Mutating a nanobody against a Roadblock/LAMTOR2 domain-containing protein

Target sequence: MQETLDALREIPHVISVEFLDKENNNTGLSFQQLSALLNKKSRLTLIGNEGCAVFFENKSSIFLVRTEANVNLGAIDLLIDSLKKRA

Starting nanobody sequence: EVQVVESGGGLVQPGGSLRLSCAASGFTASFEFYIVAWYRQAPGNQHERVAIIRGDGNTEYRDSVKGRFTISRDNAKNTGYLQMNSLKSEDTAVYYCATRFALYPSPGGRFPYWGQGTQVTVSS

This is the structural model for those sequences.
């Protein structure tokens, strides 16, 4: 778990990797809204003009990766996929 | 594409009130997942943020409008509001509604979707 999160932080153009809970949620959405947005999926990738957000669930925990626009999303996807396979 | 349209501006005397509306449409997700902000710009000045309301209902205000302005939203109507009370001449500006999906990164605090603005003039 922690090694994969640290590897995500090392990818060029990744701004942050955040664990989201009731005390650590500055996304502007409630935890219920975050769960509804995932809609039983394990991951959601949002691509914007000035950056991206990758929002994923692992073992009932929710994580948010925020990036600059020129990030290698494929590298992020591979690390997230490797995390789920190790579970 | 997400669009927002402001309404409710006008001419008002000092001490008066106005209510601005921000009608939103074109979402790929429900409006409740969007942050709504009001900005204003007086001639010769930069845009300044007046208020924000987030999807979870949390609000923030510019210090100069705290206690006088109230931001709110009606998610069922896809509409944000700015109630402006105790208006002063310094509040004269074009007011803009802006929105973004809450999870988008916002380097520099930028919003991708803006309305055309509504004029508010406070003058005796």
């Amino acid at each position: 778990m922690q090694e994969t999160l640290d590897a995500l932080r090392e990818i060029p153009h990744v701004i942050s990797v955040e664990f989201l809970d009731k005390e650590n949620n500055n996304t502007g959405l409630s935890f219920q809204q975050l769960s509804a947005l995932l809609n039983k999926k394990s991951r959601l990738t949002l691509i914007g003009n000035e950056g991206c957000a990758v929002f994923f669930e692992n073992k009932s925990s929710i994580f948010l990766v925020r990036t600059e626009a020129n990030v290698n999303l494929g590298a992020i996807d591979l690390l997230i996929d490797s995390l789920k396979k190790r579970a | 594409e997400v669009q927002v349209v402001e309404s409710g501006g006008g001419l008002v005397q000092p001490g008066g009130s106005l209510r601005l509306s921000c009608a939103a449409s074109g979402f790929t997700a429900s409006f409740e997942f969007y942050i709504v902000a009001w900005y204003r710009q007086a001639p010769g000045n930069q845009h300044e943020r007046v208020a924000i309301i987030r999807g979870d209902g949390n609000t923030e205000y510019r210090d100069s409008v705290k206690g006088r302005f109230t931001i709110s939203r009606d998610n069922a109507k896809n509409t944000g509001y700015l109630q402006m009370n105790s208006l002063k001449s310094e509040d004269t500006a074009v007011y803009y509604c802006a929105t973004r999906f809450a999870l988008y990164p916002s380097p520099g605090g930028r919003f991708p979707y803006w309305g055309q603005g509504t004029q508010v003039t406070v003058s005796s």

The site spans a target loop (Thr27 to Ser30), a helix bearing Gln33, Leu34 and Leu37, and the strands around Leu46 to Ala53. The nanobody's CDR1 meets the helix, CDR2 forms backbone hydrogen bonds with target Gly28, and CDR3 reaches from the loop to the strands. Numbering is sequential along each chain and follows no antibody scheme.

All structures and outcomes here are computed predictions, not measurements, and real binding may differ. Each step mutates the reference, meaning the best design so far.

1. Does F33Y make this binder stickier to the target? Yes, it is predicted to be stickier. Like phenylalanine, the tyrosine in CDR1 lies against target Leu29, Gln33 and Leu37. It adds a hydroxyl to the ring, but the unchanged contacts do not explain the gain. This variant becomes the reference.

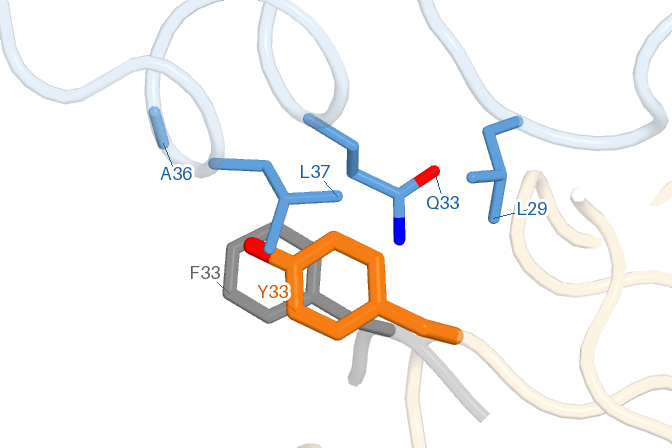
F33Y is shown with the old side chain in gray, the new one in orange, and target Leu29, Gln33, Ala36 and Leu37 in blue. These views use one predicted model apiece and draw its polar contacts as dashes; some don't hold up in repeat predictions, and the text doesn't count them.

2. Does I35L+D56N+Y104F improve or worsen binding? It improves predicted binding. Binder residue 35 still grazes target Thr27, and residue 56 sheds its charge while keeping its hold on target Gly28 to Ser30. In CDR3, Phe104 stays on the strands but gives up target Gly51 and the hydrogen bonds to the Ile47 and Gly48 backbone. Binder Leu103 gains target Leu64. No single mutation can be credited, and all three carry forward.

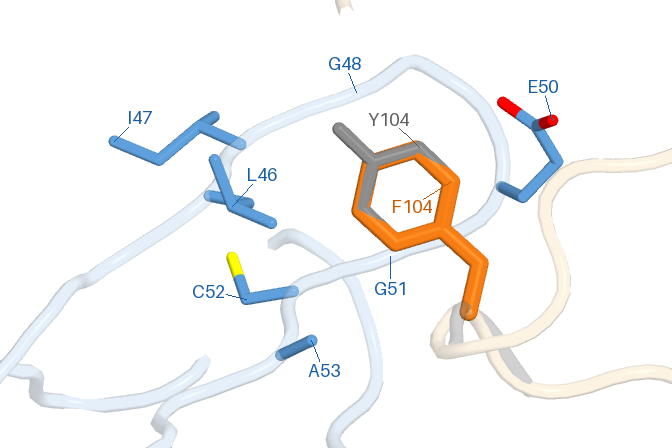
Y104F is shown beside target Leu46 to Gly48 and Glu50 to Ala53.

3. How does Y33I fare against the reference? It fares far worse in the prediction. In the reference, binder Tyr33 touches target Gln33 and hydrogen-bonds to its backbone. Isoleucine keeps only target Leu29 and Leu37, and binder Pro112 loses target Glu50. Hydrophobicity without the ring's reach seems insufficient, so tyrosine stays.

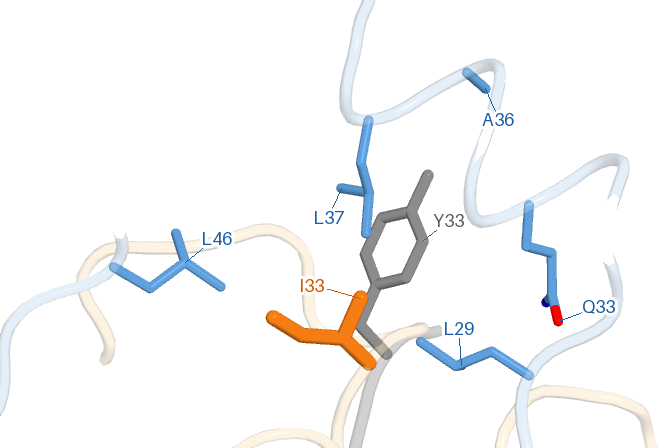
Y33I is shown with target Leu29, Gln33, Leu37 and Leu46.

4. Where does G55H stand relative to the reference? Far behind it in predicted binding. The backbone of Gly55, in CDR2, hydrogen-bonds to target Gly28 and Gln33, whereas the variant cannot be placed reliably on the target. So close an approach may leave no room for histidine, or may need a backbone shape that favors glycine. The mutation is dropped.

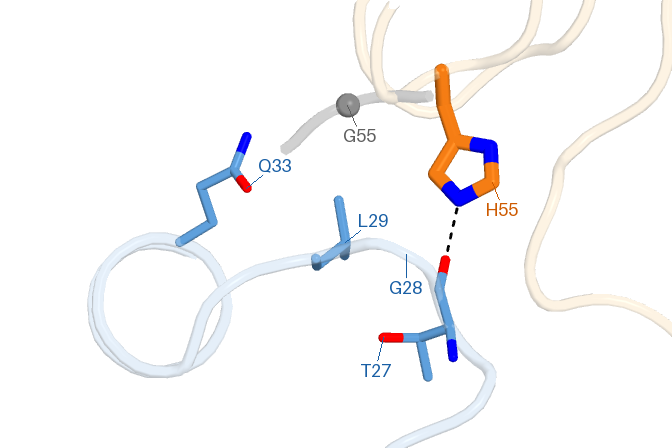
G55H is shown near target Thr27, Gly28, Leu29 and Gln33.

5. Is binding up, down or flat with Y33N? Predicted binding is down. Asparagine still touches target Leu29 and Leu37 but loses Gln33, hydrogen bond included, again suggesting that the ring's reach matters. Binder Pro112 leaves target Glu50, while binder Leu103 gains target Phe55. Why asparagine costs less than isoleucine is unclear. Tyrosine remains.

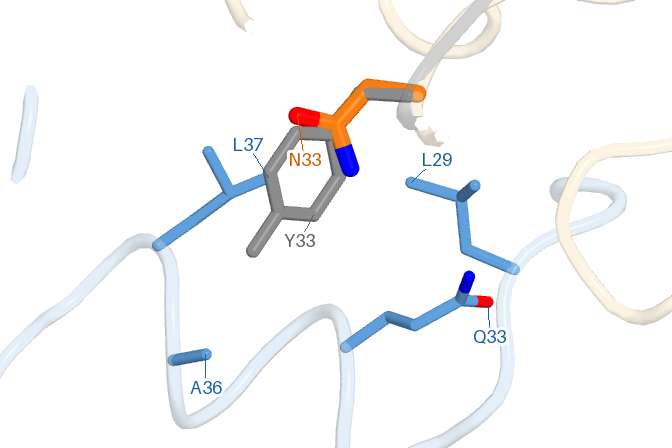
Y33N is shown against target Leu29, Gln33, Ala36 and Leu37.

6. What does A29F+R54K do to the interaction? It is expected to tighten it. Binder Ala29, in CDR1, has no lasting contact, whereas phenylalanine reaches the hydrophobic side chain of target Leu46. In CDR2, Lys54 keeps arginine's charge and its contact with target Gly28. Binder Leu103 gains target Leu34 and binder Phe104 regains target Gly51, although binder Arg100 now sits near the likewise positive target Arg66. Either mutation could be responsible, and both enter the reference.

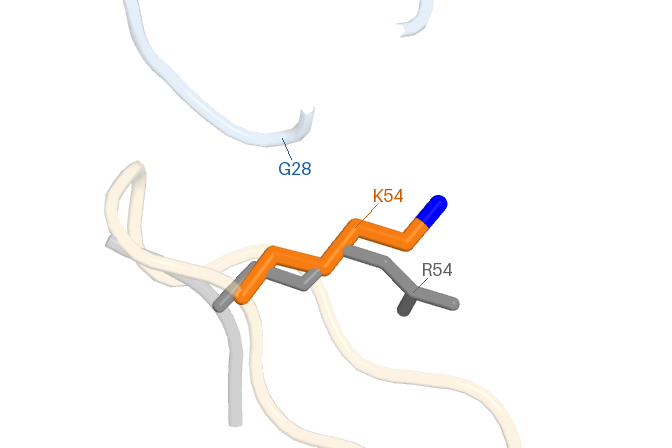
R54K is shown next to target Gly28.

7. Does Y33F make the binder stickier? No, it is predicted to be about equally sticky. Either ring rests on target Leu29, Gln33 and Leu37. Despite step 1, the hydroxyl seems to matter little in this background. The reference keeps Tyr33.

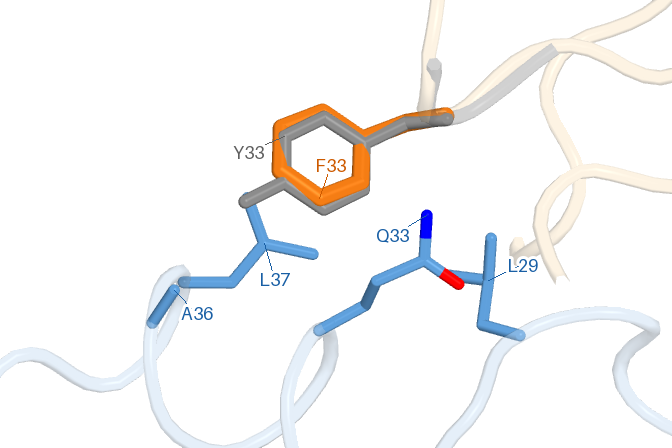
Y33F is shown with target Leu29, Gln33, Ala36 and Leu37.

8. Does F29V improve or worsen binding? Neither; the prediction looks neutral. Valine loses the contact with target Leu46, and binder Phe104 loses target Gly51, while binder Tyr33 gains a hydrogen bond to the target Gln33 backbone. The contact made by binder Phe29 thus appears dispensable. The reference is unchanged.

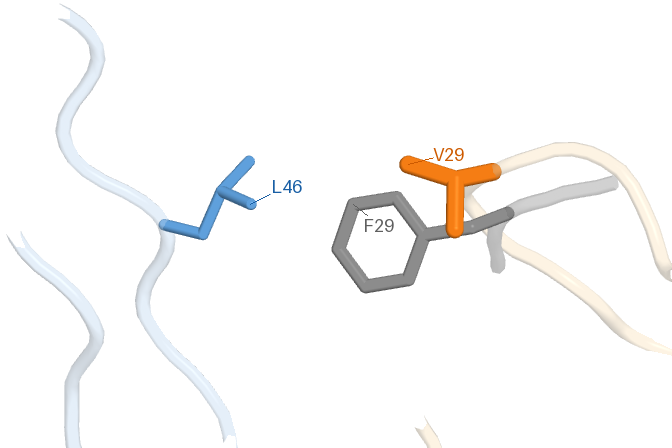
F29V is shown near target Leu46.

9. How does F29L+A102V+F104L fare against the reference? It is predicted to fare worse. Binder residue 29 trades target Leu46 for Leu37, and Val102 keeps alanine's contact with target Leu29 and its backbone hydrogen bond to Arg66. Binder Leu104 retains target Leu46, Gly48 and Cys52 but loses Ile47, Glu50, Gly51 and Ala53. That smaller footprint is a plausible cause, though other contacts shift too and no mutation is isolated. None is kept.

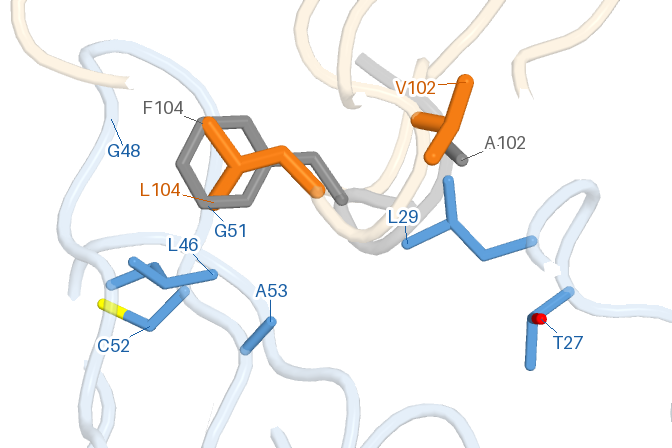
F104L+A102V is shown among target Thr27, Leu29, Leu46, Gly48 and Cys52.

10. Where does F29W stand relative to the reference? Level with it in computed binding. Tryptophan leans on target Leu46 as phenylalanine does, while binder Pro105 loses target Glu50. With valine also neutral, this position seems tolerant of size. Phe29 stays in the reference.

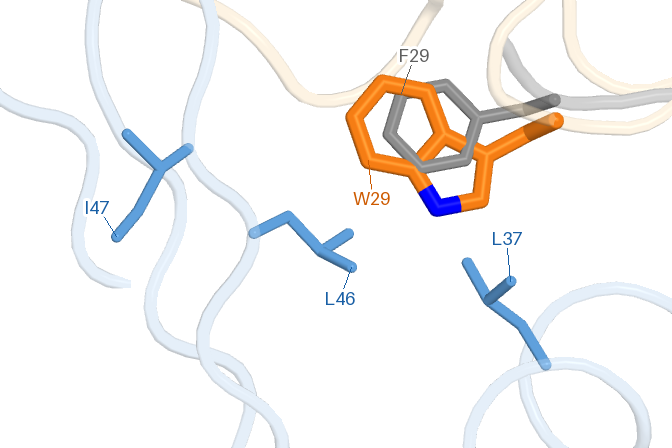
F29W is shown beside target Leu37, Leu46 and Ile47.

11. Is binding up, down or flat with A102G+F104V? Sharply down, by prediction. In the reference, Ala102 touches target Leu29 and Phe104 spreads over the strands, but the variant has no dependable bound arrangement. Both mutations remove nonpolar surface, and glycine may also make CDR3 floppier. This step cannot separate their effects, and both are discarded.

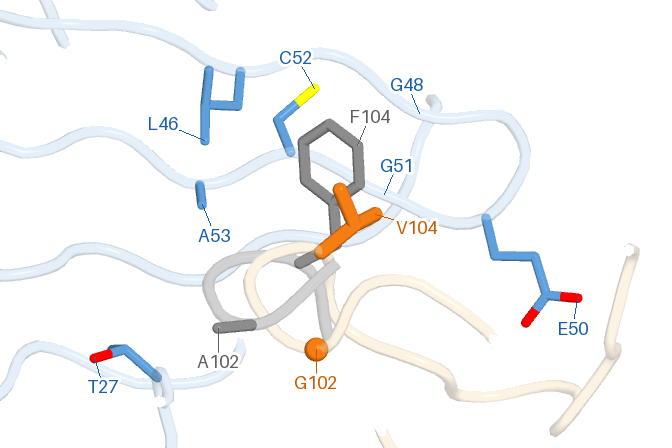
F104V+A102G is shown with target Thr27, Leu46, Gly48 and Glu50 to Ala53.

12. What does P112Q do to the interaction? It loosens the modelled interaction. Pro112, in CDR3, rests against target Glu50, whereas glutamine finds no steady partner. Binder Phe104 also loses target Glu50, Gly51 and Cys52, suggesting that the rigid proline helps hold CDR3 in shape. Proline is retained.

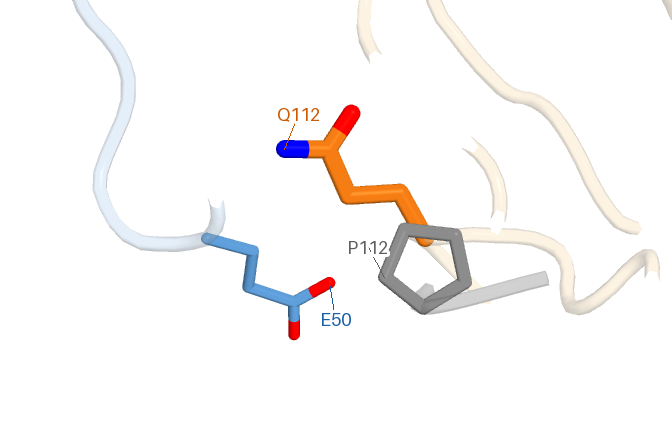
P112Q is shown near target Glu50.

13. Does Y33V+L103N+P112R make the binder stickier? No, it is predicted to be far less sticky, and its placement is uncertain. Binder Leu103 normally nestles among target Thr27, Leu29 and Leu34, a largely nonpolar patch that probably suits asparagine poorly. The variant also removes the ring at 33 and the proline at 112, both costly to lose in earlier steps, so the blame cannot be assigned. The reference stands.

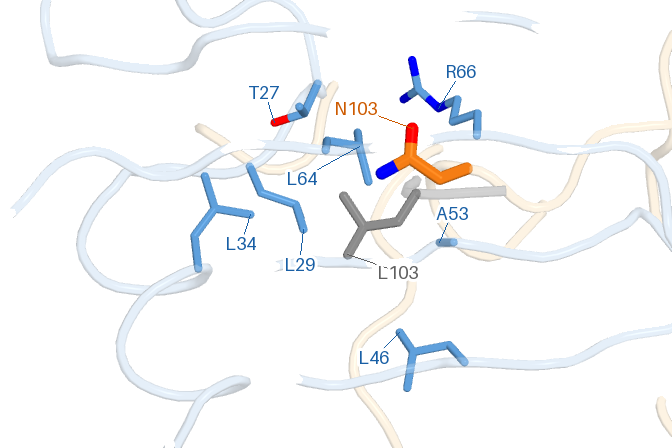
L103N is shown near target Thr27, Leu29, Leu34 and Arg66, with the variant laid onto the earlier design's pose.

14. Does P105A improve or worsen binding? Neither; the computed effect is neutral. At this CDR3 position, alanine keeps proline's contacts with target Ile15 and Arg66 and lets go of Glu50 and Gly51. Neither the lost contacts nor proline's rigidity seems essential here. The reference keeps Pro105.

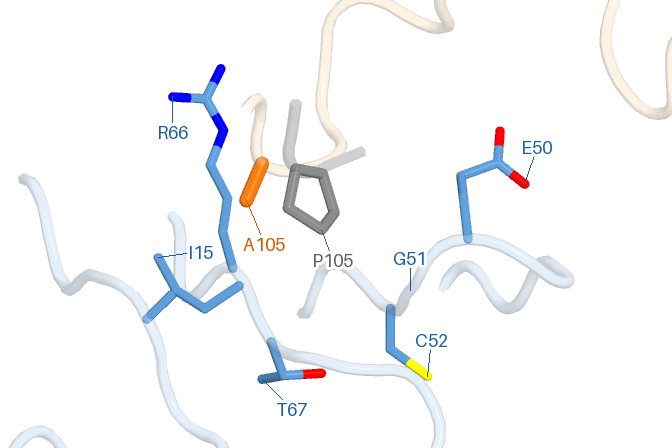
P105A is shown among target Ile15, Glu50, Gly51 and Arg66.

15. How does F104I fare against the reference? Far worse in predicted binding. Of the broad patch under phenylalanine, isoleucine touches only target Leu46 and Gly51. Binder Pro105 and Pro112 lose target Glu50, and binder Tyr113 loses its hydrogen bond to it. New contacts from binder Phe29 and Leu103 do not compensate. A flat ring probably fits this glycine-rich surface better than a branched chain, and Phe104 stays.

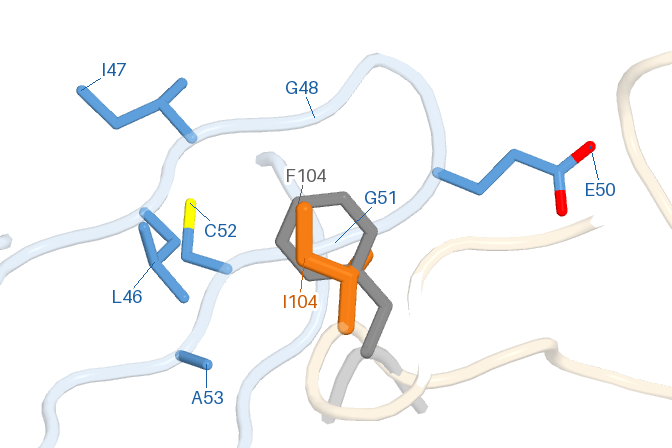
F104I is shown against target Leu46 to Gly48 and Glu50 to Ala53.

16. Where does F104W+P105S+Y113T stand relative to the reference? It is predicted to fall far behind. Binder Trp104 covers only target Leu46 to Gly48, Ser105 merely brushes target Ile15 and Glu50, and Thr113 loses tyrosine's hold on target Glu50. Backbone hydrogen bonds from binder Glu32 to target Gln33 and from binder Ala102 to target Arg66 also vanish. Any of the three mutations may contribute, and none carries forward.

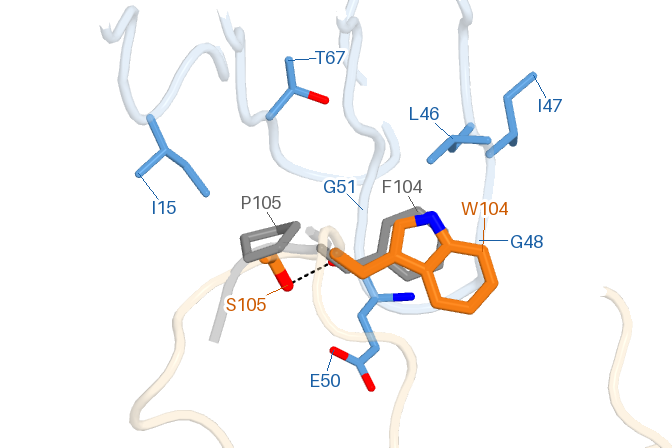
F104W+P105S is shown with target Ile15, Leu46 to Gly48, Glu50 and Gly51.

17. Is binding up, down or flat with Y113R? Modelled binding is down. Tyr113, in CDR3, lies against target Glu50 and hydrogen-bonds to it. Arginine could in principle form a salt bridge, yet it only skims target Asn49 and Glu50. Binder Leu103 and Pro105 also lose target Leu34 and Glu50, respectively. Fit seems to count for more than opposite charge, and tyrosine remains.

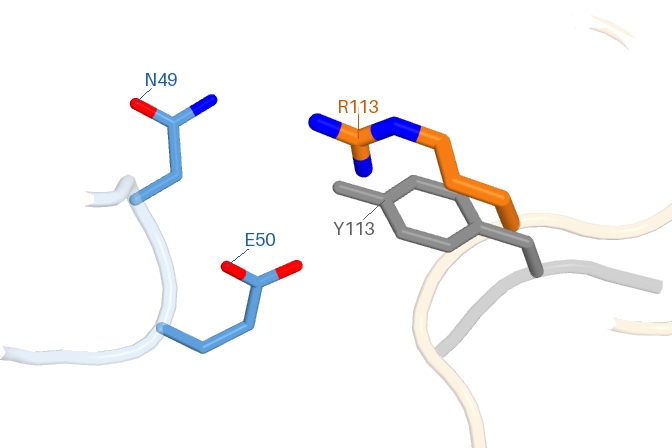
Y113R is shown beside target Asn49 and Glu50.

18. What does F104W alone do to the interaction? It is expected to loosen it greatly. Tryptophan keeps target Leu46 to Gly48 but loses Glu50 to Ala53. Binder Pro105 and Tyr113 no longer rest on target Glu50, and Pro105 also leaves target Arg66. The larger ring apparently does not fit, which could be enough to explain step 16. The mutation is dropped.

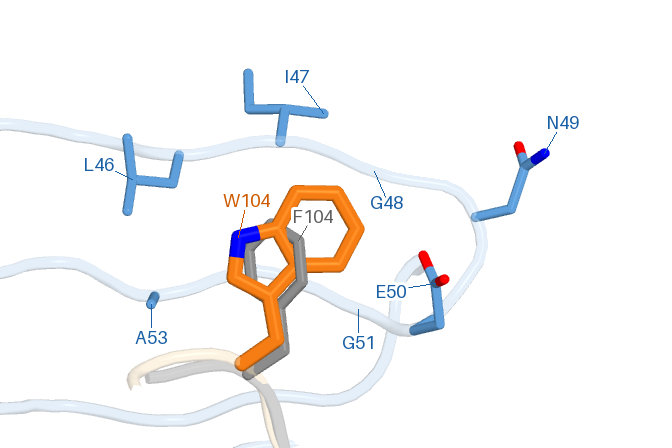
F104W is shown against target Leu46 to Gly51 and Ala53.

19. Does F104V alone make the binder stickier? No, it is predicted to be far less sticky. Valine only grazes target Leu46, Gly48, Gly51 and Ala53, and binder Pro105 and Pro112 lose target Glu50. It seems too short to span the patch that phenylalanine covers, so the large loss in step 11 need not depend on A102G. The reference keeps Phe104.

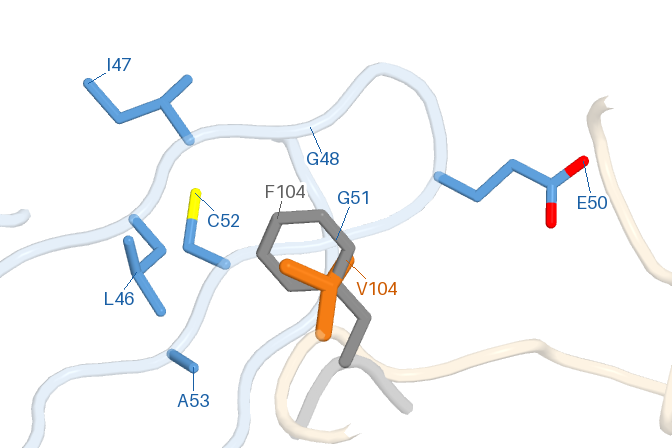
F104V is shown with target Leu46 to Gly48 and Glu50 to Ala53.

The best design is the reference from step 6, which carries A29F+F33Y+I35L+R54K+D56N+Y104F. It is predicted to bind far better than the starting nanobody, with a confidently modelled interface.

Final sequence: EVQVVESGGGLVQPGGSLRLSCAASGFTFSFEYYLVAWYRQAPGNQHERVAIIKGNGNTEYRDSVKGRFTISRDNAKNTGYLQMNSLKSEDTAVYYCATRFALFPSPGGRFPYWGQGTQVTVSS

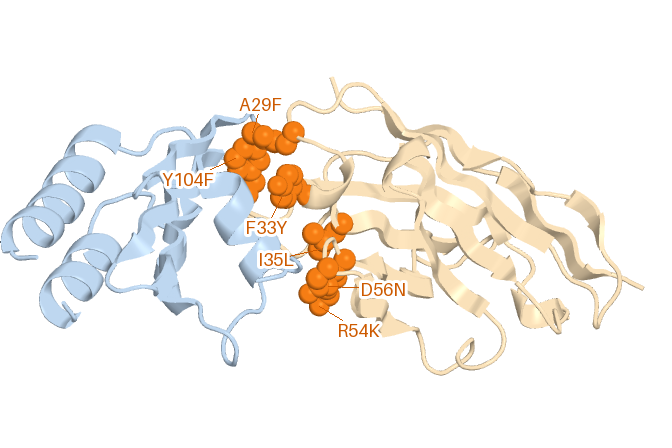
The whole final complex is shown with the target in pale blue, the binder in pale orange, and side chains that differ from the start as orange spheres.

What does this target want from a binder? Most clearly, the predictions favor phenylalanine at binder position 104, spread over target Leu46 to Gly48 and Glu50 to Ala53. They also favor tyrosine or phenylalanine at binder position 33 against the helix, and glycine at 55, where the backbones meet. Binder Pro112 and Tyr113 hold target Glu50 better than the replacements tried. Binder Ala102 and Leu103 supply nonpolar contact with target Leu29 and backbone hydrogen bonds to Arg66, though neither is tested alone. Binder Leu35, Lys54 and Asn56 belong to favorable combinations, with their individual worth unknown.

There is room to vary binder position 29, which accepts valine or tryptophan, and 105, which accepts alanine. The predictions argue against aliphatic side chains or tryptophan at 104, losing the ring at 33, bulk at 55, glutamine at 112, and counting on arginine at 113 to pair with target Glu50.